# Designing a minibinder against a SnoaL-like protein

The target is a SnoaL-like domain-containing protein from Actinomycetes. Its binding site spreads across a beta sheet and the helices and loops beside it.

Target sequence: MTTTTRTDLEIVSGLYEAFGVRDLDTIRAAIAPDFTMTQTDRLPWGGTHRGPDGFFGFLGTLLSHLEPTLEIEALYDAGDHIVEVGHTTGTVLAHGNTFRLREIHTWTLRDGLVTSYHVYVDTPAMTAALRGETVTAE

The binder has 77 residues, forming a short N-terminal strand and two helices joined by loops.

Starting design: MDYLLLRPNDEGNPEADRAIRRLLRFLARLTENGGDNDDFDEELADLARDVDRAARRARRRRRDRRRRRRRDRRRRR

Computed backbone of the complex, before any changes:
């Protein structure tokens, strides 16, 4: 019996689609129990978050600060990692100012489930945006 | 979602593979040092642009190869 198997690249692309339409069931189903997510703890949503509940905790905190849209420019399967290169753009909820910042995501998967997710952003610019500045950076 | 999807070992993608490998090595250094990069420096911005450029070229080459293969009438054995 042959089933359709999604590649790691297709799985991560599907996660970005699911995030965009807030399909939380799809997101939860894709995340391994031993999942970790990291971003600098200088941001309110940063630090290390574990498991599917950790991911949703991170997401909930981020969405309490920002109304973001991810502008994906490239999504690569590098073998060891899936790498996303693009910009995060949107509005800071507390002040109404806008931002557009370079970002990079990396993902690892095992047996079709996401095991890690790392987020890199221009942290000084994001911090300035959180204080109310309109920021646009490459 | 209209972005570039690339895989390692894809035909004609050595430029994209090299660019992403350089980016991954840079990110690995950040992780080993505690991932403490509060500033996007010029190197990270340059690496991101290199990845984007290489991916666009690889996408164009893939399209051109598909057109060439469609014009071939048979395998030529």
């Amino acid at each position: 019996m042959t089933t359709t198997t999604r590649t790691d690249l297709e799985i991560v692309s599907g996660l970005y689609e699911a995030f965009g339409v807030r399909d939380l069931d799809t997101i939860r189903a894709a995340i391994a129990p031993d999942f970790t997510m990291t971003q600098t703890d200088r941001l309110p949503w940063g630090g290390t978050h574990r498991g599917p509940d950790g991911f949703f905790g991170f997401l909930g905190t981020l969405l309490s600060h920002l109304e973001p849209t991810l502008e994906i420019e490239a999504l690569y399967d590098a073998g060891d990692h899936i790498v996303e290169v693009g910009h995060t753009t949107g509005t800071v909820l507390a002040h109404g100012n806008t931002f557009r910042l370079r970002e990079i995501h990396t993902w690892t998967l095992r047996d079709g489930l996401v095991t890690s997710y790392h987020v890199y952003v221009d942290t000084p610019a994001m911090t300035a945006a959180l204080r109310g500045e309109t920021v646009t950076a490459e | 979602m209209d972005y570039l999807l690339l895989r390692p070992n894809d035909e004609g993608n050595p430029e994209a593979d090299r660019a992403i490998r350089r980016l991954l090595r840079f990110l690995a250094r950040l992780t080993e040092n505690g991932g403490d990069n509060d500033d996007f420096d010029e190197e990270l911005a340059d690496l991101a642009r290199d990845v984007d450029r290489a991916a666009r070229r690889a996408r164009r080459r893939r399209r051109d190869r598909r057109r060439r293969r469609r014009r071939d009438r048979r395998r030529r054995r």

Every structure and change in binding described here is computed, and none is measured. Each trial swaps binder residues in the current lead, the best design so far, and is judged against it.

## The connecting loop and the two helices

Trial 1. Is N37D bad news for predicted binding?

Result: No, it is neutral news. Loop residue N37 only grazes target T123. Aspartate hydrogen-bonds to it and forms a salt bridge with target R42. Binder D36 and D38 already pair with that arginine, so another acid may add little.

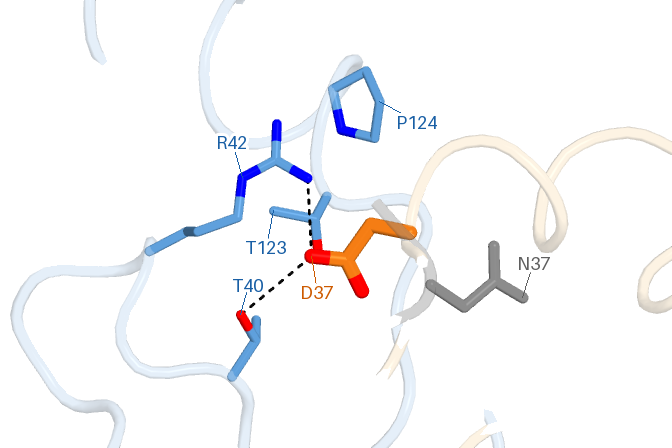
N37D beside target R42 and T123, with the old side chain gray, the new one orange and target residues blue. These views use one predicted model apiece and draw its polar contacts as dashes; the text follows the consensus of the predictions, so the two can differ.

Trial 2. If the A55F variant were made, would it lose grip on the target?

Result: No, its predicted grip stays about the same. In the second helix, alanine hardly reaches target A74, while phenylalanine packs against A74 and Y76. The extra contact brings no clear gain.

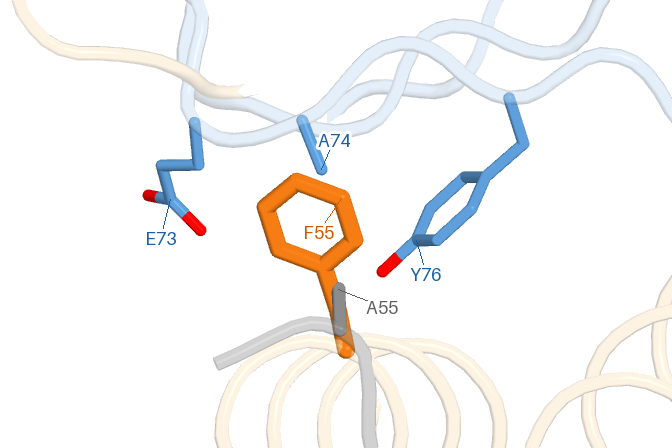
A55F with target E73, A74 and Y76.

Trial 3. True or false: L5Y/A48E/R49F would boost the binder's affinity.

Result: False; predicted affinity goes down, and the binder cannot be placed reliably. In the lead, L5 rests on target L9 and L75, A48 meets target R102, and R49 is peripheral. Larger side chains at 5 or 48 may fit poorly, but the swaps cannot be separated.

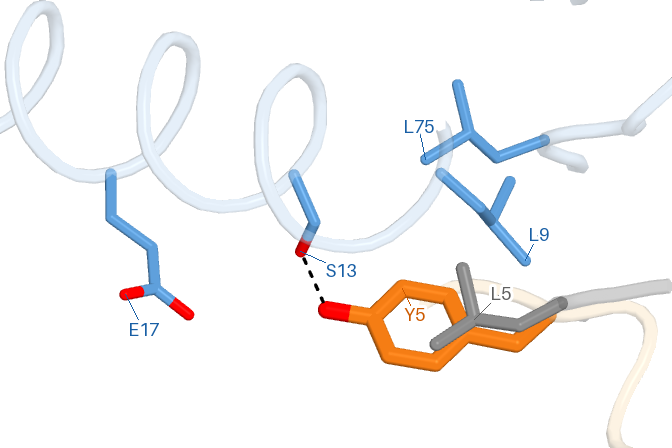
L5Y with target L9, S13, E17 and L75.

Trial 4. Is the R21K variant going to bind worse?

Result: No, about equally in the prediction. R21, in the first helix, hydrogen-bonds to the backbone of target A78. Lysine keeps the charge but only brushes target Y76, so that bond seems dispensable.

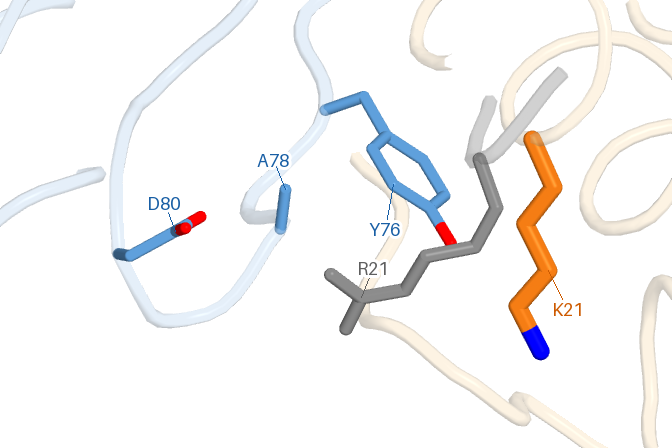
R21K with target Y76, A78 and D80.

Trial 5. Which direction does binding move with D38E/R53A/A55F?

Result: Nowhere; predicted binding stays essentially flat. The longer acid at 38 keeps the salt bridge to target R42, position 53 makes no lasting contact either way, and F55 again lies against target A74 and Y76. The starting design remains the lead.

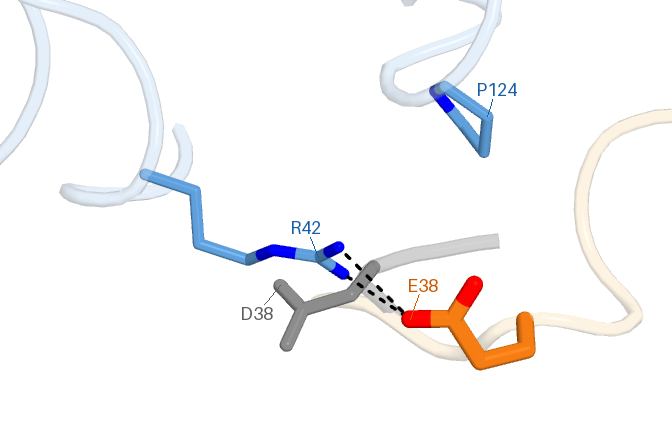
D38E near target R42 and P124, with the old binder laid onto the new pose.

## The first helix and the N-terminal strand

Trial 6. Does D2R/A16L/T31R spell trouble for binding?

Result: No, good news: predicted binding rises, and this becomes the current lead. In the first helix, leucine at 16 packs against target Y76, which alanine scarcely reaches, and R31 keeps threonine's hydrogen bond to target Y120. R2 gains only a glancing touch on target I72. Covering the Y76 ring is a plausible source of the gain, though no swap is tested alone.

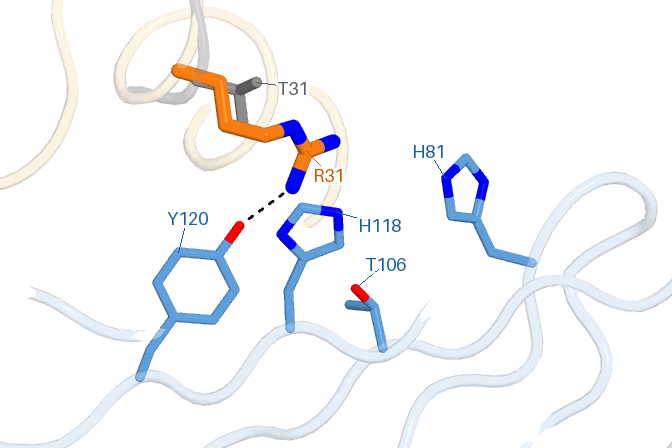
T31R with target H81, T106, H118 and Y120.

Trial 7. Would the R2I/L27Y/L44W variant lose its grip?

Result: Yes, its predicted grip loosens greatly, leaving no trustworthy pose. Position 2 has little contact to lose, but L27 sits against target Y120, and L44 against target I104 and Y120. Two larger rings may overcrowd this shared patch.

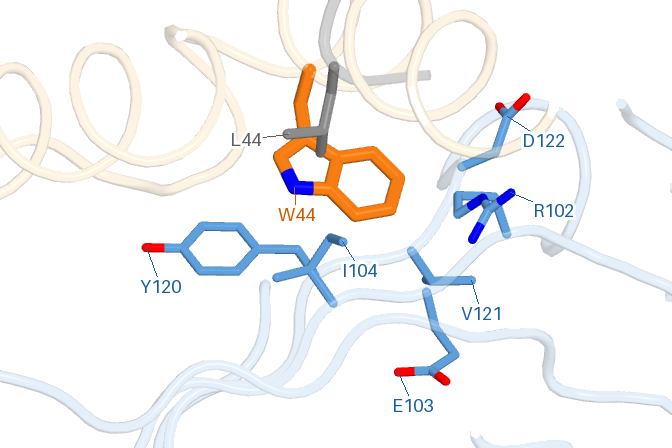
L44W with target R102, I104 and Y120.

Trial 8. True or false: Y3R/R7Q/L27P would raise affinity.

Result: False; predicted affinity drops steeply, and the pose becomes uncertain. In the lead, Y3 hydrogen-bonds to target S13 and packs against I72 and L75, while R7 pairs with target E10. Both are replaced, and proline at 27 may also distort the helix facing target Y120.

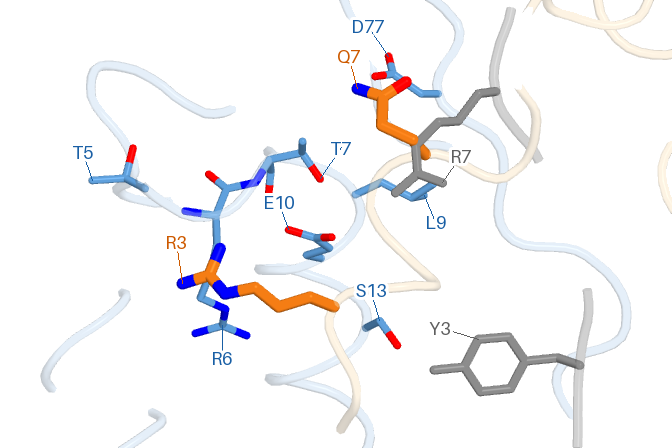
R7Q and Y3R near target L9, E10 and S13, with the variant laid onto the earlier design's pose.

Trial 9. Is L27N/D41F/R49E going to bind worse?

Result: Yes, far worse in the prediction, with no dependable placement. Binder D41 only skims target T123, and R49 lies against target E138, near the like-charged R102. Polar asparagine is a poor substitute for leucine against target Y120, making position 27 a suspect, though it never changes alone.

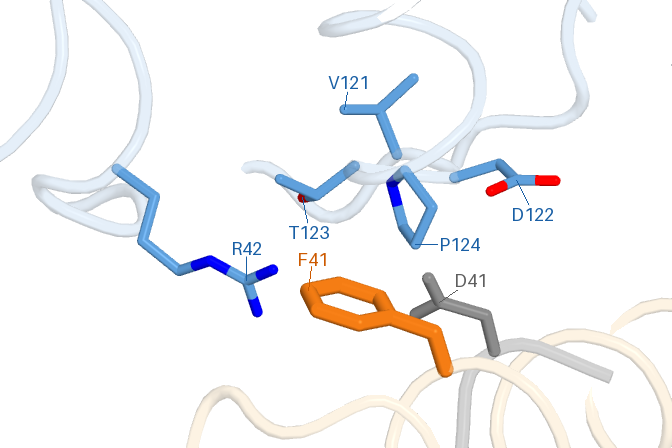
D41F with target R42, D122 and T123.

Trial 10. Which way does binding move with M1L?

Result: Upward in the prediction, so L1 joins the current lead. Methionine barely meets target I72, whereas leucine packs against I72 and Y16. This hydrophobic contact apparently outweighs the loss of backbone hydrogen bonds to target L75 and D77 and of the salt bridge to target E10.

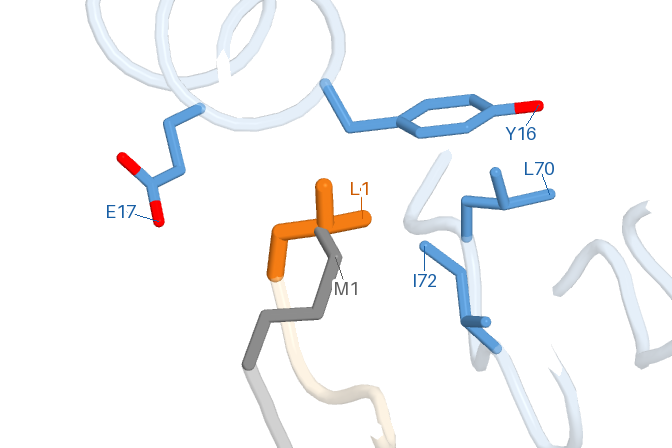
M1L with target Y16, E17, L70 and I72.

## Where the helices meet the sheet

Trial 11. Is N13Y/R31Y/A48Y bad news for binding?

Result: Yes, predicted binding suffers. Position 13 stays off the target. Y31 trades the hydrogen bond to target Y120 for packing on T38 and H118. Y48 adds hydrogen bonds to target E73 and the G86 backbone, but binder D17 loses its hold on target Y76. The new contacts seem not to repay the lost ones.

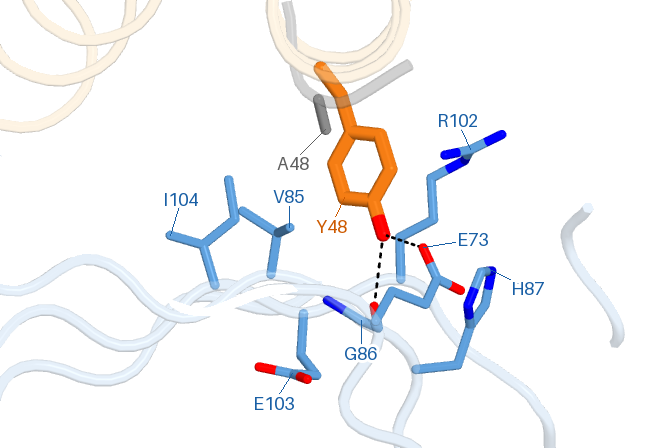
A48Y with target E73, G86, R102 and I104.

Trial 12. Would A55F, made in the current lead, loosen its grip?

Result: Yes, the predicted grip loosens. Phenylalanine turns light touches on target E73 and A74 into packing, while binder D17 stops packing against target Y76. The same swap is neutral in the starting design, so its effect appears to depend on its surroundings.

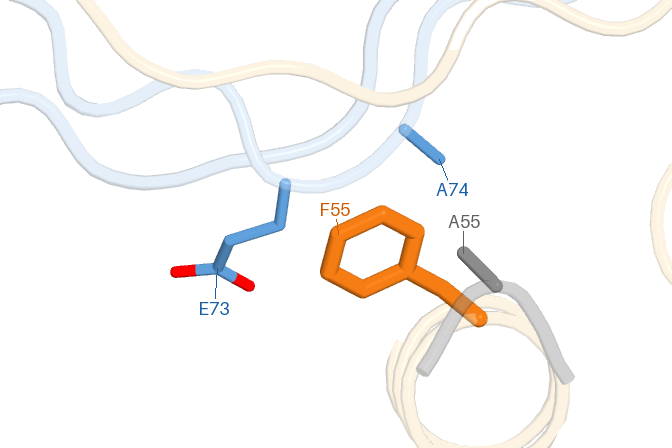
A55F with target E73 and A74.

Trial 13. True or false: R31A/D36Q/L44F would improve affinity.

Result: False; predicted affinity falls sharply. A31 gives up the hydrogen bond to target Y120, and Q36 the salt bridge to target R42. F44 reaches target Y120 as well as I104, while binder F40 comes away from target R102. Lost polar links, crowding or both could be responsible.

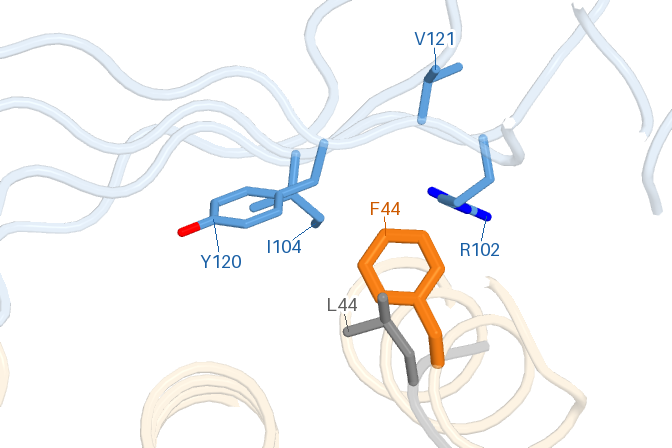
L44F with target R102, I104, Y120 and V121.

Trial 14. Will I20A/D52V/R61A bind the target worse?

Result: No, far better in the prediction, and all three swaps enter the current lead. D52 holds a negative charge near target E73; valine removes that likely repulsion and packs against E73 and V85. A20 keeps contact with target Y76 but leaves V83, and position 61 stays clear of the target. Binder R2 also gains backbone hydrogen bonds to target P68 and L70. Charge relief is an appealing explanation, but it is not isolated.

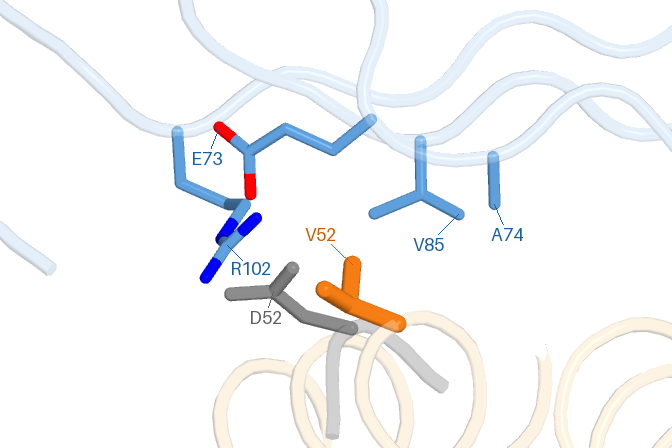
D52V with target E73, A74, V85 and R102.

## The loops and neighboring helix positions

Trial 15. Where does binding go with F40M?

Result: Nowhere much; the prediction stays flat. Loop residue F40 packs against target R102, I104 and Y120 through D122, whereas methionine holds no lasting contact. The contacts do not explain why this costs so little.

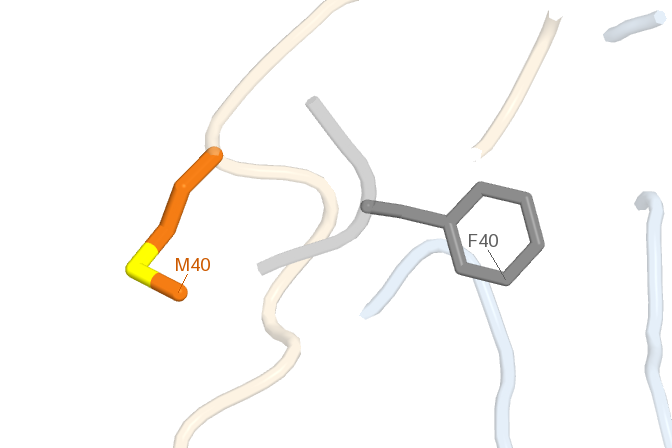
F40M, with the old binder laid onto the new pose and no target residue close enough to draw.

Trial 16. Is R7G/P8S/A55F bad news for binding?

Result: No, the predicted change is negligible. R7 has no stable contact in this lead, and glycine adds only faint ones. S8 exchanges proline's packing on target L9 and L75 for contact with A78 and a backbone bond to D77. F55 spreads over target E73 to L75, while binder L1 and R2 lose some contacts. Gains and losses may cancel.

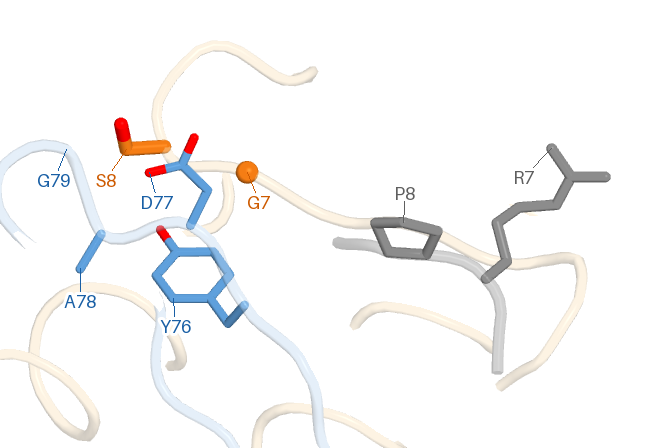
P8S and R7G near target Y76, D77 and A78, with the old binder laid onto the new pose.

Trial 17. If R7G/D38V/A55F were made, would it lose grip?

Result: No, its predicted grip is about unchanged. V38 replaces the salt bridge to target R42 with packing on Y120, suggesting the bridge is not essential. G7 stays off the target, F55 again covers target E73 to L75, and the same N-terminal contacts slip.

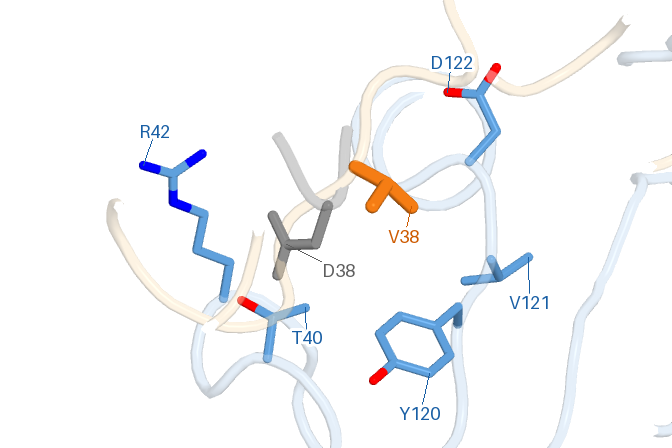
D38V with target T40, R42 and Y120.

Trial 18. True or false: D38L/D39S/R59D would boost affinity.

Result: False; predicted affinity stays level. L38 gives up the bridge to target R42 but bonds through its backbone to T123. Position 39 remains marginal, and D59 loses arginine's hydrogen bond to the target E73 backbone. New contacts from binder N37 and F40 may compensate.

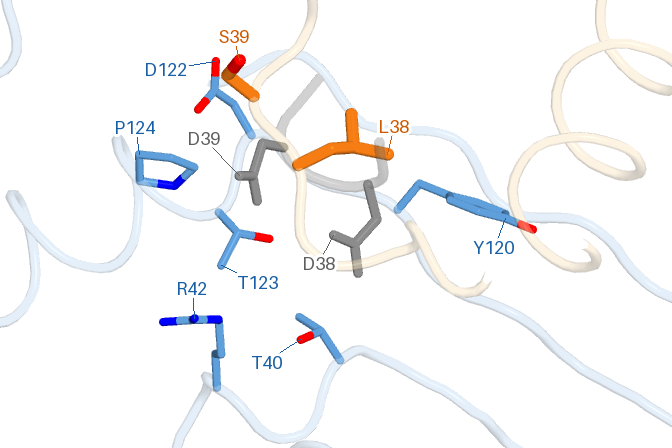
D38L and D39S with target R42, D122, T123 and P124.

Trial 19. Is A20G/L27S/R59Q going to bind worse?

Result: Yes, much worse in the prediction, and the pose shifts. G20 retains only a trace of contact with target Y76. S27 still meets target Y120 and adds a backbone hydrogen bond, but offers little nonpolar surface. Q59 loses the bond to target E73, a loss tolerated in the previous trial. Suspicion therefore falls on 20 and 27, where glycine and serine may also weaken the helix.

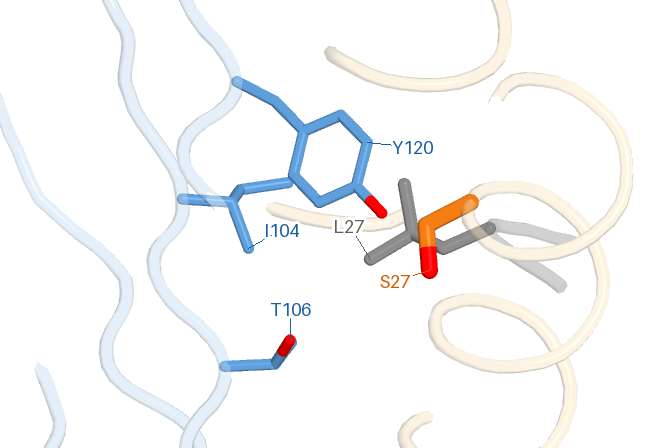
L27S with target I104, T106 and Y120.

## What this target wants

The best design comes from trial 14. It carries M1L/D2R/A16L/I20A/T31R/D52V/R61A and is predicted to bind far better than the start, with a confidently modelled interface.

Final design: LRYLLLRPNDEGNPELDRAARRLLRFLARLRENGGDNDDFDEELADLARDVVRAARRARRARRDRRRRRRRDRRRRR

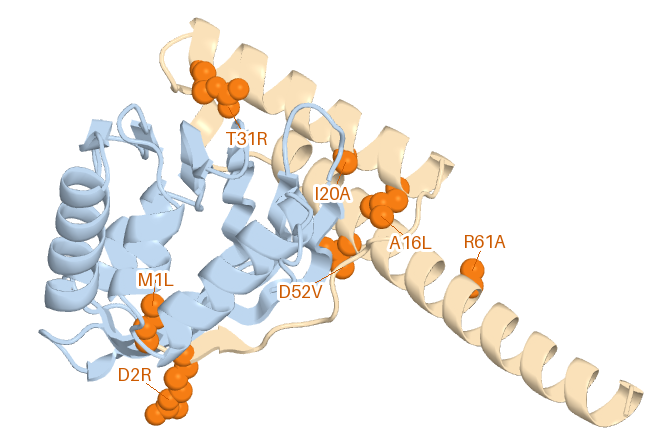
The final complex, with the target pale blue, the binder pale orange and side chains that differ from the start as orange spheres.

The predictions favor moderately sized nonpolar side chains against the target's sheet: binder L16 and A20 on target Y76, L27 on Y120, L44 on I104, and V52 beside E73 and V85. They also favor leucine at position 1, ahead of a strand that pairs with target P68 to I72, and a residue at 31 that can hydrogen-bond to target Y120. Among these preferences, only the one at position 1 rests on a lone swap.

They argue against an acid at 52, replacing L27, and bulky residues at 44 or 48, although each is tested alongside other changes. Phenylalanine at 55 brings no predicted gain and can hurt. Positions 21, 37, 38 and 40 tolerate the swaps tried, and an extra salt bridge to target R42 earns no clear improvement in predicted binding.